# Design review: a minibinder against a 4Fe-4S dicluster domain-containing protein

The binder covers a patch of helices and loops on a 4Fe-4S dicluster domain-containing protein from Candidatus Bathyarchaeota. Phenylalanine, methionine, valine and isoleucine side chains give this surface a hydrophobic character, with charged residues and exposed loop backbone alongside.

Target sequence: MRKFIAADPDRCTGCRICEMVCSAVKEGEFNARLSRIRTTWVTPYLVTSLACRLCEDPSCVRSCPQGALSVDEEKGVILVDEERCVGCGLCVKACEFNAITLHPGRKVVIVCDLCGGEPKCVEFCPKGALDLRTAEEIAQRNETFRKLLP

Starting binder, 81 residues: QRKERMKRSMKKFLKLLKKQYKKIKKSKKSKEEQLEEILELFKKFYELFEDREDFEEFLRIIERVKNFENLFEIMEEYLNQ

In silico complex, binder last:
Amino acid sequence: MRKFIAADPDRCTGCRICEMVCSAVKEGEFNARLSRIRTTWVTPYLVTSLACRLCEDPSCVRSCPQGALSVDEEKGVILVDEERCVGCGLCVKACEFNAITLHPGRKVVIVCDLCGGEPKCVEFCPKGALDLRTAEEIAQRNETFRKLLP
Amino acid sequence: QRKERMKRSMKKFLKLLKKQYKKIKKSKKSKEEQLEEILELFKKFYELFEDREDFEEFLRIIERVKNFENLFEIMEEYLNQ
């Protein structure tokens, strides 16, 4: 079962440290636009952080006309072939979680790769709000979350 | 009032950063290890903020910093405003 980075909304404070960690580790720059994880305010009172959810049948892979996106089954991540990617953004539009985005300075897309299995955003979250979870575990959390929404 | 609170927090962070950077230089740690030491410092510094908005402003100030020497420069520029 594929695992991906998930936030516990009961612990996440919206501090955005995960975005700074990710951008610094992946790009050498503190820059939210370079982050593969994004802090999102669902309501004024509810915040979470989202990265690629490693969908069973990823729309981003299917939507790419250049064949630049694929699933690495061994590592359990989405791969971007930067030589093939032209930055067209079709995968960005296809992703229902907004977890894949355009690089602000290059004609490629960027997406979480779990830092090779040791995700730094998890390590440096000051509230312990992030960890690796399966879709089943998230579905249980979403059921609880749905009950709390007005 | 918020501006003065923010300046006090930035001074506190700058002191911690200078202390940590001296340790890093003495130890001759790799660039990756240096980055992780600074990230751990952000984690600790976040716990010292009373107001999330102040921490978000701190992040905006340091946005686009590409190396840690520039971090000192950016923070000093902010404090001199």

At the start, the binder's helix 2 lies against target Val21, Phe30, Phe124 and Pro126, while its helix 3 covers target Cys15, Arg16, Ile17 and Met20. The binder loop that follows runs beside target Glu29, Phe30 and Asn31.

All structures and effects described here come from computational prediction and assessment of the interface, not from measurement. Each step mutates the incumbent, meaning the best binder so far, and is compared with it.

## 1. Glu63Gln

Glu63Gln, in the binder's loop, is predicted to bind worse. The glutamate rests against target Asn31, whereas the glutamine meets target Met20 and hydrogen bonds to the backbone of Ala32. The amide can donate a hydrogen bond that the carboxylate cannot, but these contacts do not explain why the trade is unfavorable. The starting design remains the incumbent.

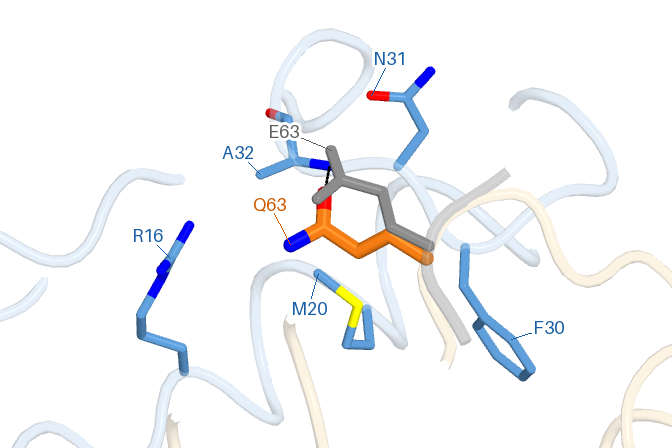
Glu63Gln with the old side chain in gray, the new one in orange, and target Arg16, Met20, Phe30, Asn31 and Ala32 in blue. In every panel, a dashed line is a polar contact in that particular model; the text follows the consensus of the predictions, so the two can differ.

## 2. Glu56Asn and Arg64Gly

Glu56Asn in helix 3 and Arg64Gly in the loop are together favored by the calculation. Binder Arg64 sits near target Arg33, and glycine removes that pairing of positive charges while keeping the backbone hydrogen bond to target Phe30. Position 56 stays peripheral, grazing target Gly14 before the mutation and also Cys15 and Arg16 after it. Relief of repulsion is a plausible cause, although neither mutation is tested alone. Both are carried forward, and in this new incumbent binder Glu63 forms a salt bridge with target Arg33.

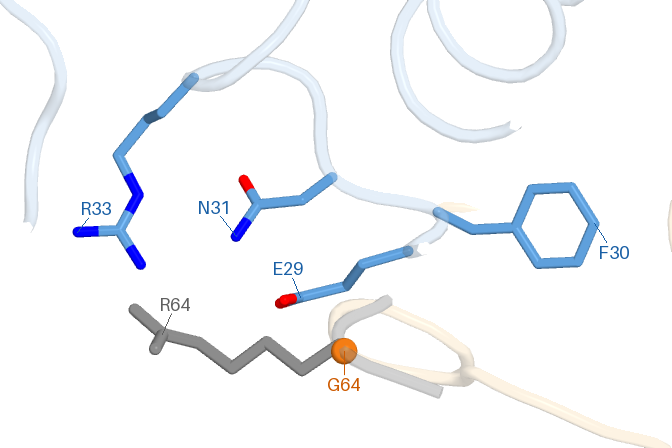
Arg64Gly beside target Glu29, Phe30, Asn31 and Arg33.

## 3. Tyr46Val and Glu63Asp

For Tyr46Val with Glu63Asp, the predicted effect is strongly negative, and the binder cannot be placed reliably. In the incumbent, Tyr46 of helix 2 hydrogen bonds to target Thr13 and lies against Cys15, Ile17 and Pro126. Valine has neither the hydroxyl nor the reach, and a shorter acid at position 63 may strain the salt bridge to target Arg33. Either could contribute.

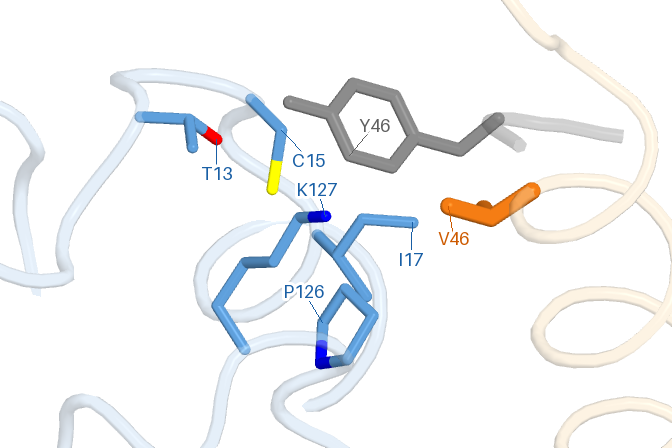
Tyr46Val with target Thr13, Cys15, Ile17, Pro126 and Lys127.

## 4. Leu59Phe and Ile62Val

The helix 3 pair Leu59Phe and Ile62Val is disfavored by the calculation. Phenylalanine keeps the leucine's contacts with target Arg16 and Met20, but valine only brushes target Phe30, which the isoleucine meets firmly. Gains elsewhere, including a hydrogen bond from binder Asn56 to target Arg16, apparently do not compensate.

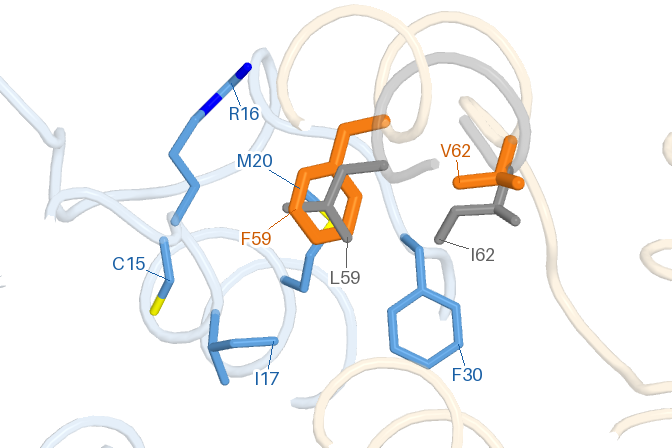
Leu59Phe and Ile62Val with target Cys15, Arg16, Ile17, Met20 and Phe30.

## 5. Ile62Val

Ile62Val alone is predicted to bind worse. One carbon shorter, the side chain again hardly reaches target Phe30, and binder Leu35 and Ile38 also lose touch with that ring. Isoleucine seems to help hold a hydrophobic cluster together around it. This mutation could account for the previous step, leaving the effect of Leu59Phe unresolved.

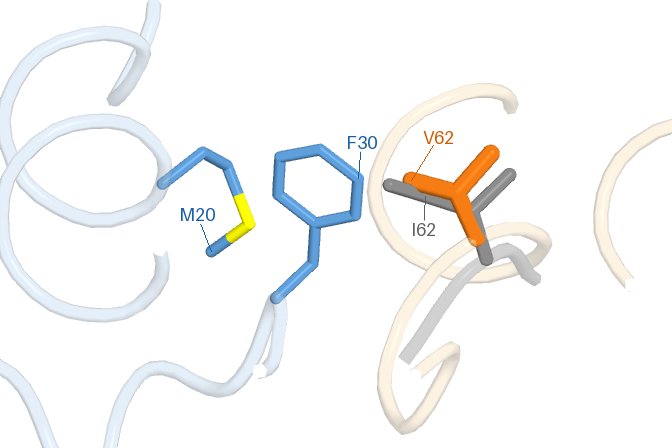
Ile62Val beside target Met20 and Phe30.

## 6. Phe55Leu

With Phe55Leu in helix 3, the design is predicted to bind far worse. Both side chains contact target Cys15 and Ile17, so the list of partners does not explain so large a loss. A broad, flat ring may cover this patch more fully than a branched aliphatic group can.

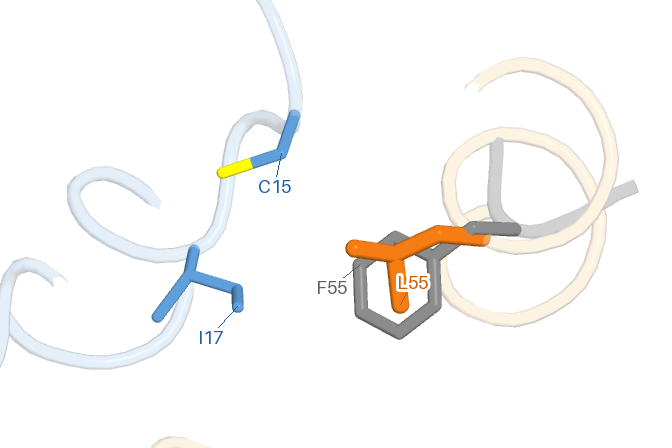
Phe55Leu next to target Cys15 and Ile17.

## 7. Glu40Leu and Glu63Phe

Glu40Leu in helix 2, combined with Glu63Phe in the loop, is strongly disfavored by the calculation. Leucine touches target Phe124 as the glutamate does. Phenylalanine at 63 gives up target Asn31 and the Arg33 salt bridge without finding a lasting partner. The whole binder shifts, separating its Glu36 from target Lys120 and its Phe42 from target Phe30. Added hydrophobicity brings no benefit in this pair, though the damage cannot be assigned to either mutation.

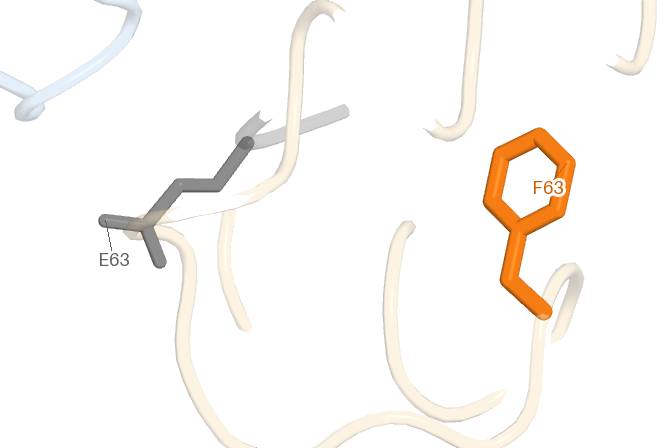
Glu63Phe, with the old binder laid onto the new pose and no target residue near enough to draw.

## 8. Leu59Tyr and Lys66Gly

Leu59Tyr and Lys66Gly have a large negative predicted effect. The tyrosine retains target Arg16 and Met20 and adds a hydrogen bond to Glu19. In the loop, glycine exchanges the lysine's contact with target Glu29 for a backbone hydrogen bond with Phe30. However, binder Leu35 and Ile38 come away from target Phe30, and this lost packing may outweigh the new polar bonds.

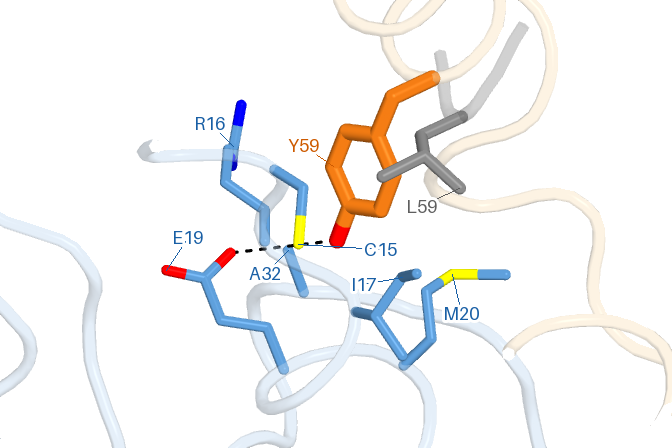
Leu59Tyr among target Cys15, Arg16, Ile17, Glu19, Met20 and Ala32.

## 9. Leu39Gly and Gly64Arg

Combining Leu39Gly with Gly64Arg gives a design predicted to bind far worse, with no dependable model of the complex. Binder Leu39 reaches from helix 2 into a pocket of target Met20, Val21, Phe30 and Phe124. Glycine would leave it empty and could loosen the helix. Arginine at 64 is compatible with a bound structure in the starting design, so suspicion falls mainly on Leu39Gly.

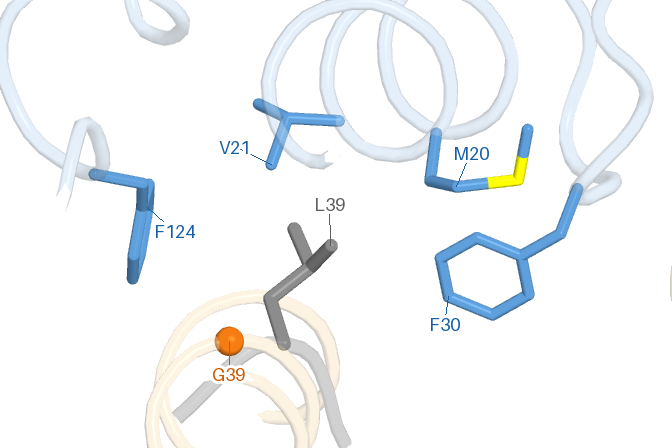
Leu39Gly with target Met20, Val21, Phe30 and Phe124.

## 10. Leu59Tyr

On its own, Leu59Tyr is strongly disfavored by the calculation. The tyrosine keeps the leucine's partners, target Arg16 and Met20, reaches Ala32 and again hydrogen bonds to Glu19. Binder Leu35 and Ile38 lose target Phe30 as in step 8, so neither that rearrangement nor the large penalty requires Lys66Gly. The larger, more polar side chain may alter how the helices sit on the target.

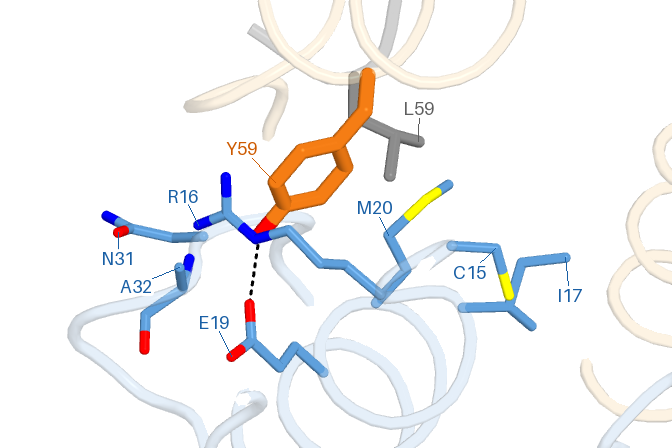
Leu59Tyr with target residues including Arg16, Glu19, Met20, Asn31 and Ala32.

## 11. Leu39Arg and Glu63Gln

The predicted effect of Leu39Arg with Glu63Gln is strongly negative, and no trustworthy bound arrangement emerges. Arginine would bring a charge into the leucine's nonpolar pocket, where shedding water is costly. That seems the likelier cause, although the glutamine also removes the salt bridge with target Arg33.

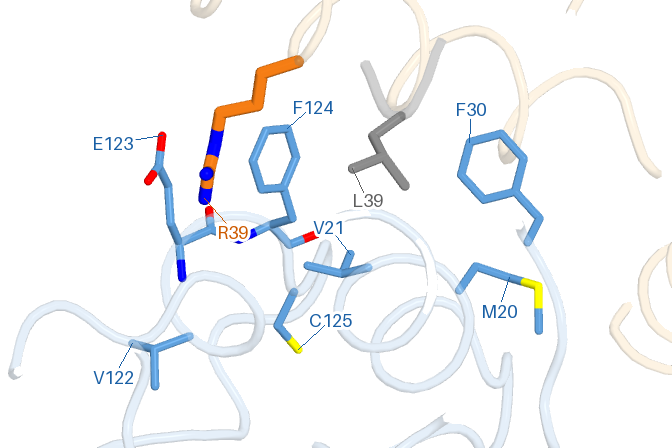
Leu39Arg, laid onto the earlier design's pose, with target residues including Met20, Val21, Phe30 and Phe124.

## 12. Glu40Lys and Val65Leu

A design carrying Glu40Lys and Val65Leu is predicted to bind worse. Lysine preserves the contact with target Phe124. In the loop, leucine keeps the backbone hydrogen bond to target Phe30 but loses the valine's packing against it, and binder Leu35 and Ile38 withdraw from it too. A poorer fit around the ring is one reading, but the charge reversal at 40 may also matter.

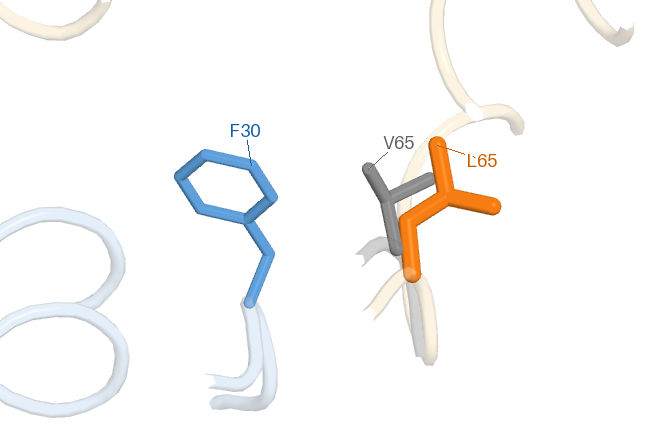
Val65Leu beside target Phe30.

## 13. Ile38Val and Leu39Trp

Ile38Val and Leu39Trp, neighbors in helix 2, are heavily disfavored by the calculation, and the binder's position becomes uncertain. Valine shortens a side chain that leans on target Phe30, while tryptophan is probably too bulky for the space leucine fills between target Phe30 and Phe124. Their shares cannot be separated.

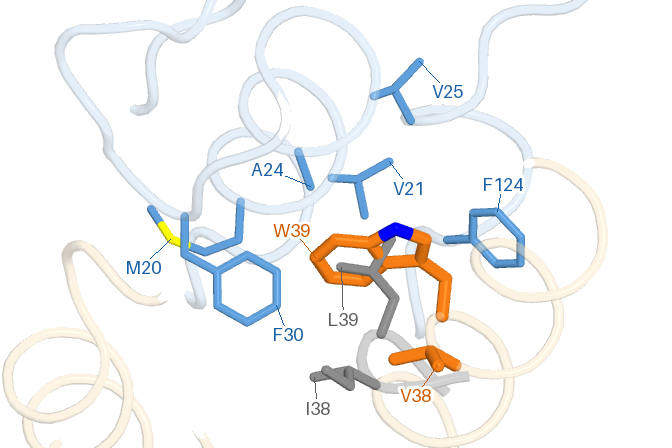
Leu39Trp and Ile38Val with target Met20, Val21, Ala24, Val25, Phe30 and Phe124.

## 14. Leu39Tyr

The single mutant Leu39Tyr is predicted to bind far worse. There is again no reliable complex to inspect, which shows that a change at this position alone can undo the modelled interface. The hydrophobic pocket that accepts leucine probably cannot accommodate a rigid ring tipped with a hydroxyl.

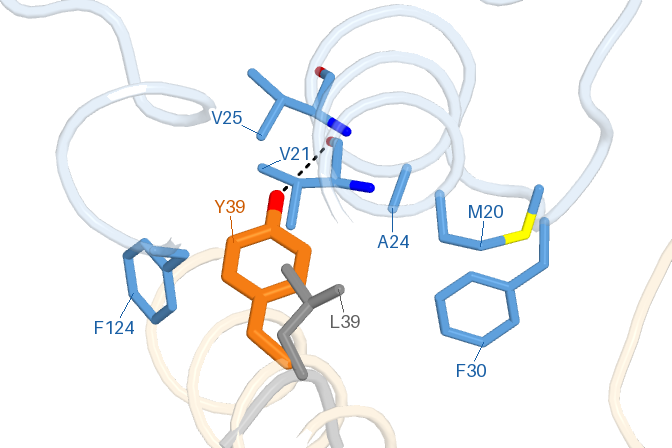
Leu39Tyr among target Met20, Val21, Ala24, Val25, Phe30 and Phe124.

## 15. Lys31Tyr and Phe42Trp

Lys31Tyr with Phe42Trp, both in helix 2, has a large negative predicted effect and leaves the binding mode unresolved. In the incumbent, binder Lys31 only skims target Gly28, whereas binder Phe42 sits against target Phe30. Crowding by the larger indole is therefore a reasonable guess, but a role for the tyrosine cannot be excluded.

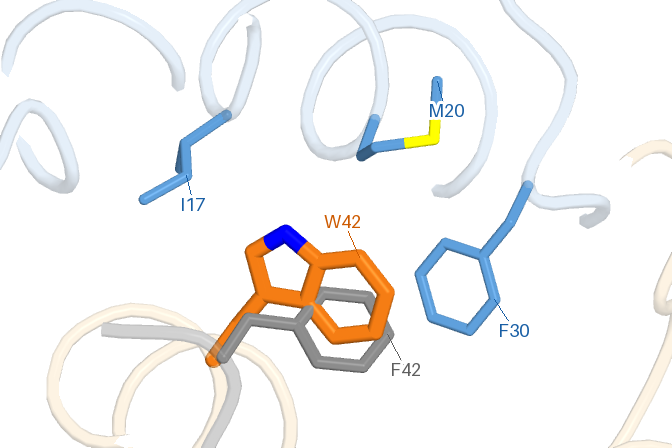
Phe42Trp with target Ile17, Met20 and Phe30.

## 16. Glu63Gln

Glu63Gln, now made alongside binder Asn56 and Gly64, is predicted to bind better and joins the incumbent. The glutamine trades contact with target Asn31 and the Arg33 salt bridge for a hydrogen bond to the backbone of target Ala32. Binder Leu35 also regains target Ala24.

The same mutation makes the same hydrogen bond in step 1 yet is disfavored there, so its value depends on the surrounding sequence. Perhaps the glutamate offsets the positive charges of binder Arg64 and target Arg33, and becomes dispensable once Arg64 is gone. This result also points to Leu39Arg as the problem in step 11.

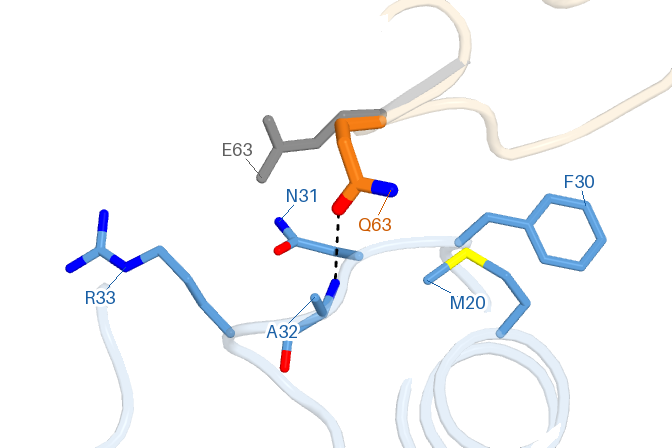
Glu63Gln with target Met20, Phe30, Asn31, Ala32 and Arg33.

## 17. Leu39Met

For Leu39Met, the predicted effect is about neutral. Methionine keeps target Val21, Phe30 and Phe124 and exchanges Met20 for Val25, while binder Leu35 loses target Ala24. A flexible, nonpolar chain of roughly leucine's volume appears to fill the pocket comparably. The incumbent keeps its leucine.

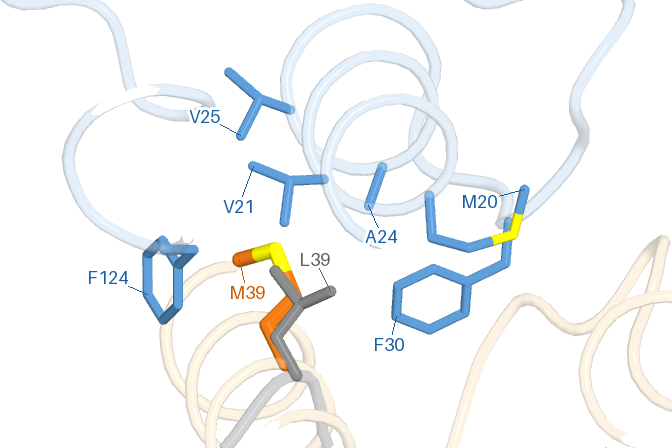
Leu39Met with target Met20, Val21, Ala24, Val25, Phe30 and Phe124.

## The resulting design

The best design overall is that of step 16, carrying Glu56Asn, Glu63Gln and Arg64Gly. It is predicted to bind far better than the start, and its interface is modelled with confidence.

Final sequence: QRKERMKRSMKKFLKLLKKQYKKIKKSKKSKEEQLEEILELFKKFYELFEDREDFNEFLRIIQGVKNFENLFEIMEEYLNQ

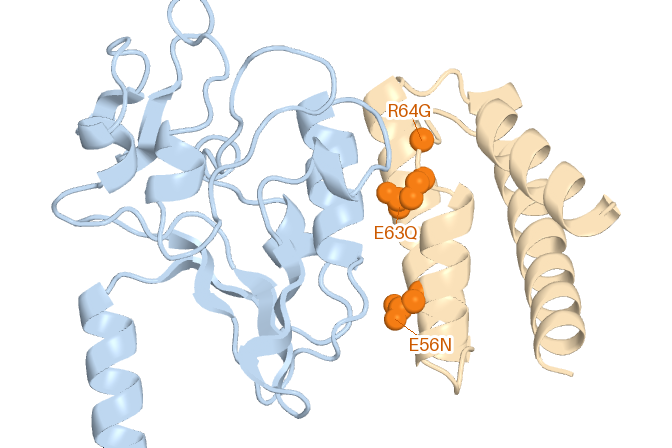
The final complex, with the target in pale blue, the binder in pale orange and the side chains that differ from the start as orange spheres.

## What this target wants from a binder

The predictions favor a close hydrophobic fit around target Phe30, supplied by binder Leu35, Ile38, Leu39, Phe42, Ile62 and Val65. Position 39, which also reaches target Phe124, suits a medium-sized nonpolar side chain, either leucine or methionine. Position 62 does better with isoleucine than with valine.

Over target Cys15 and Ile17, the favored designs keep aromatic residues: binder Phe55, supported by a single mutation, and Tyr46, tested only in a pair. Leucine at 59 covers target Arg16 and Met20. Binder Glu36 forms a salt bridge with target Lys120 and binder Arg52 lies on target Trp41, though neither is varied.

In the binder's loop, the calculation prefers Gly64, introduced together with Asn56 in helix 3, and Gln63 once those are present. This arrangement hydrogen bonds to the target backbone at Phe30 and Ala32 and removes a positive charge from beside target Arg33.

The predictions argue against tyrosine at 39 or 59 and leucine at 55. On the weaker evidence of paired mutations, they also discourage glycine, arginine or tryptophan at 39 and bulkier residues at 42, 63 and 65. A new hydrogen bond is not favored in any step where it comes with looser packing around target Phe30.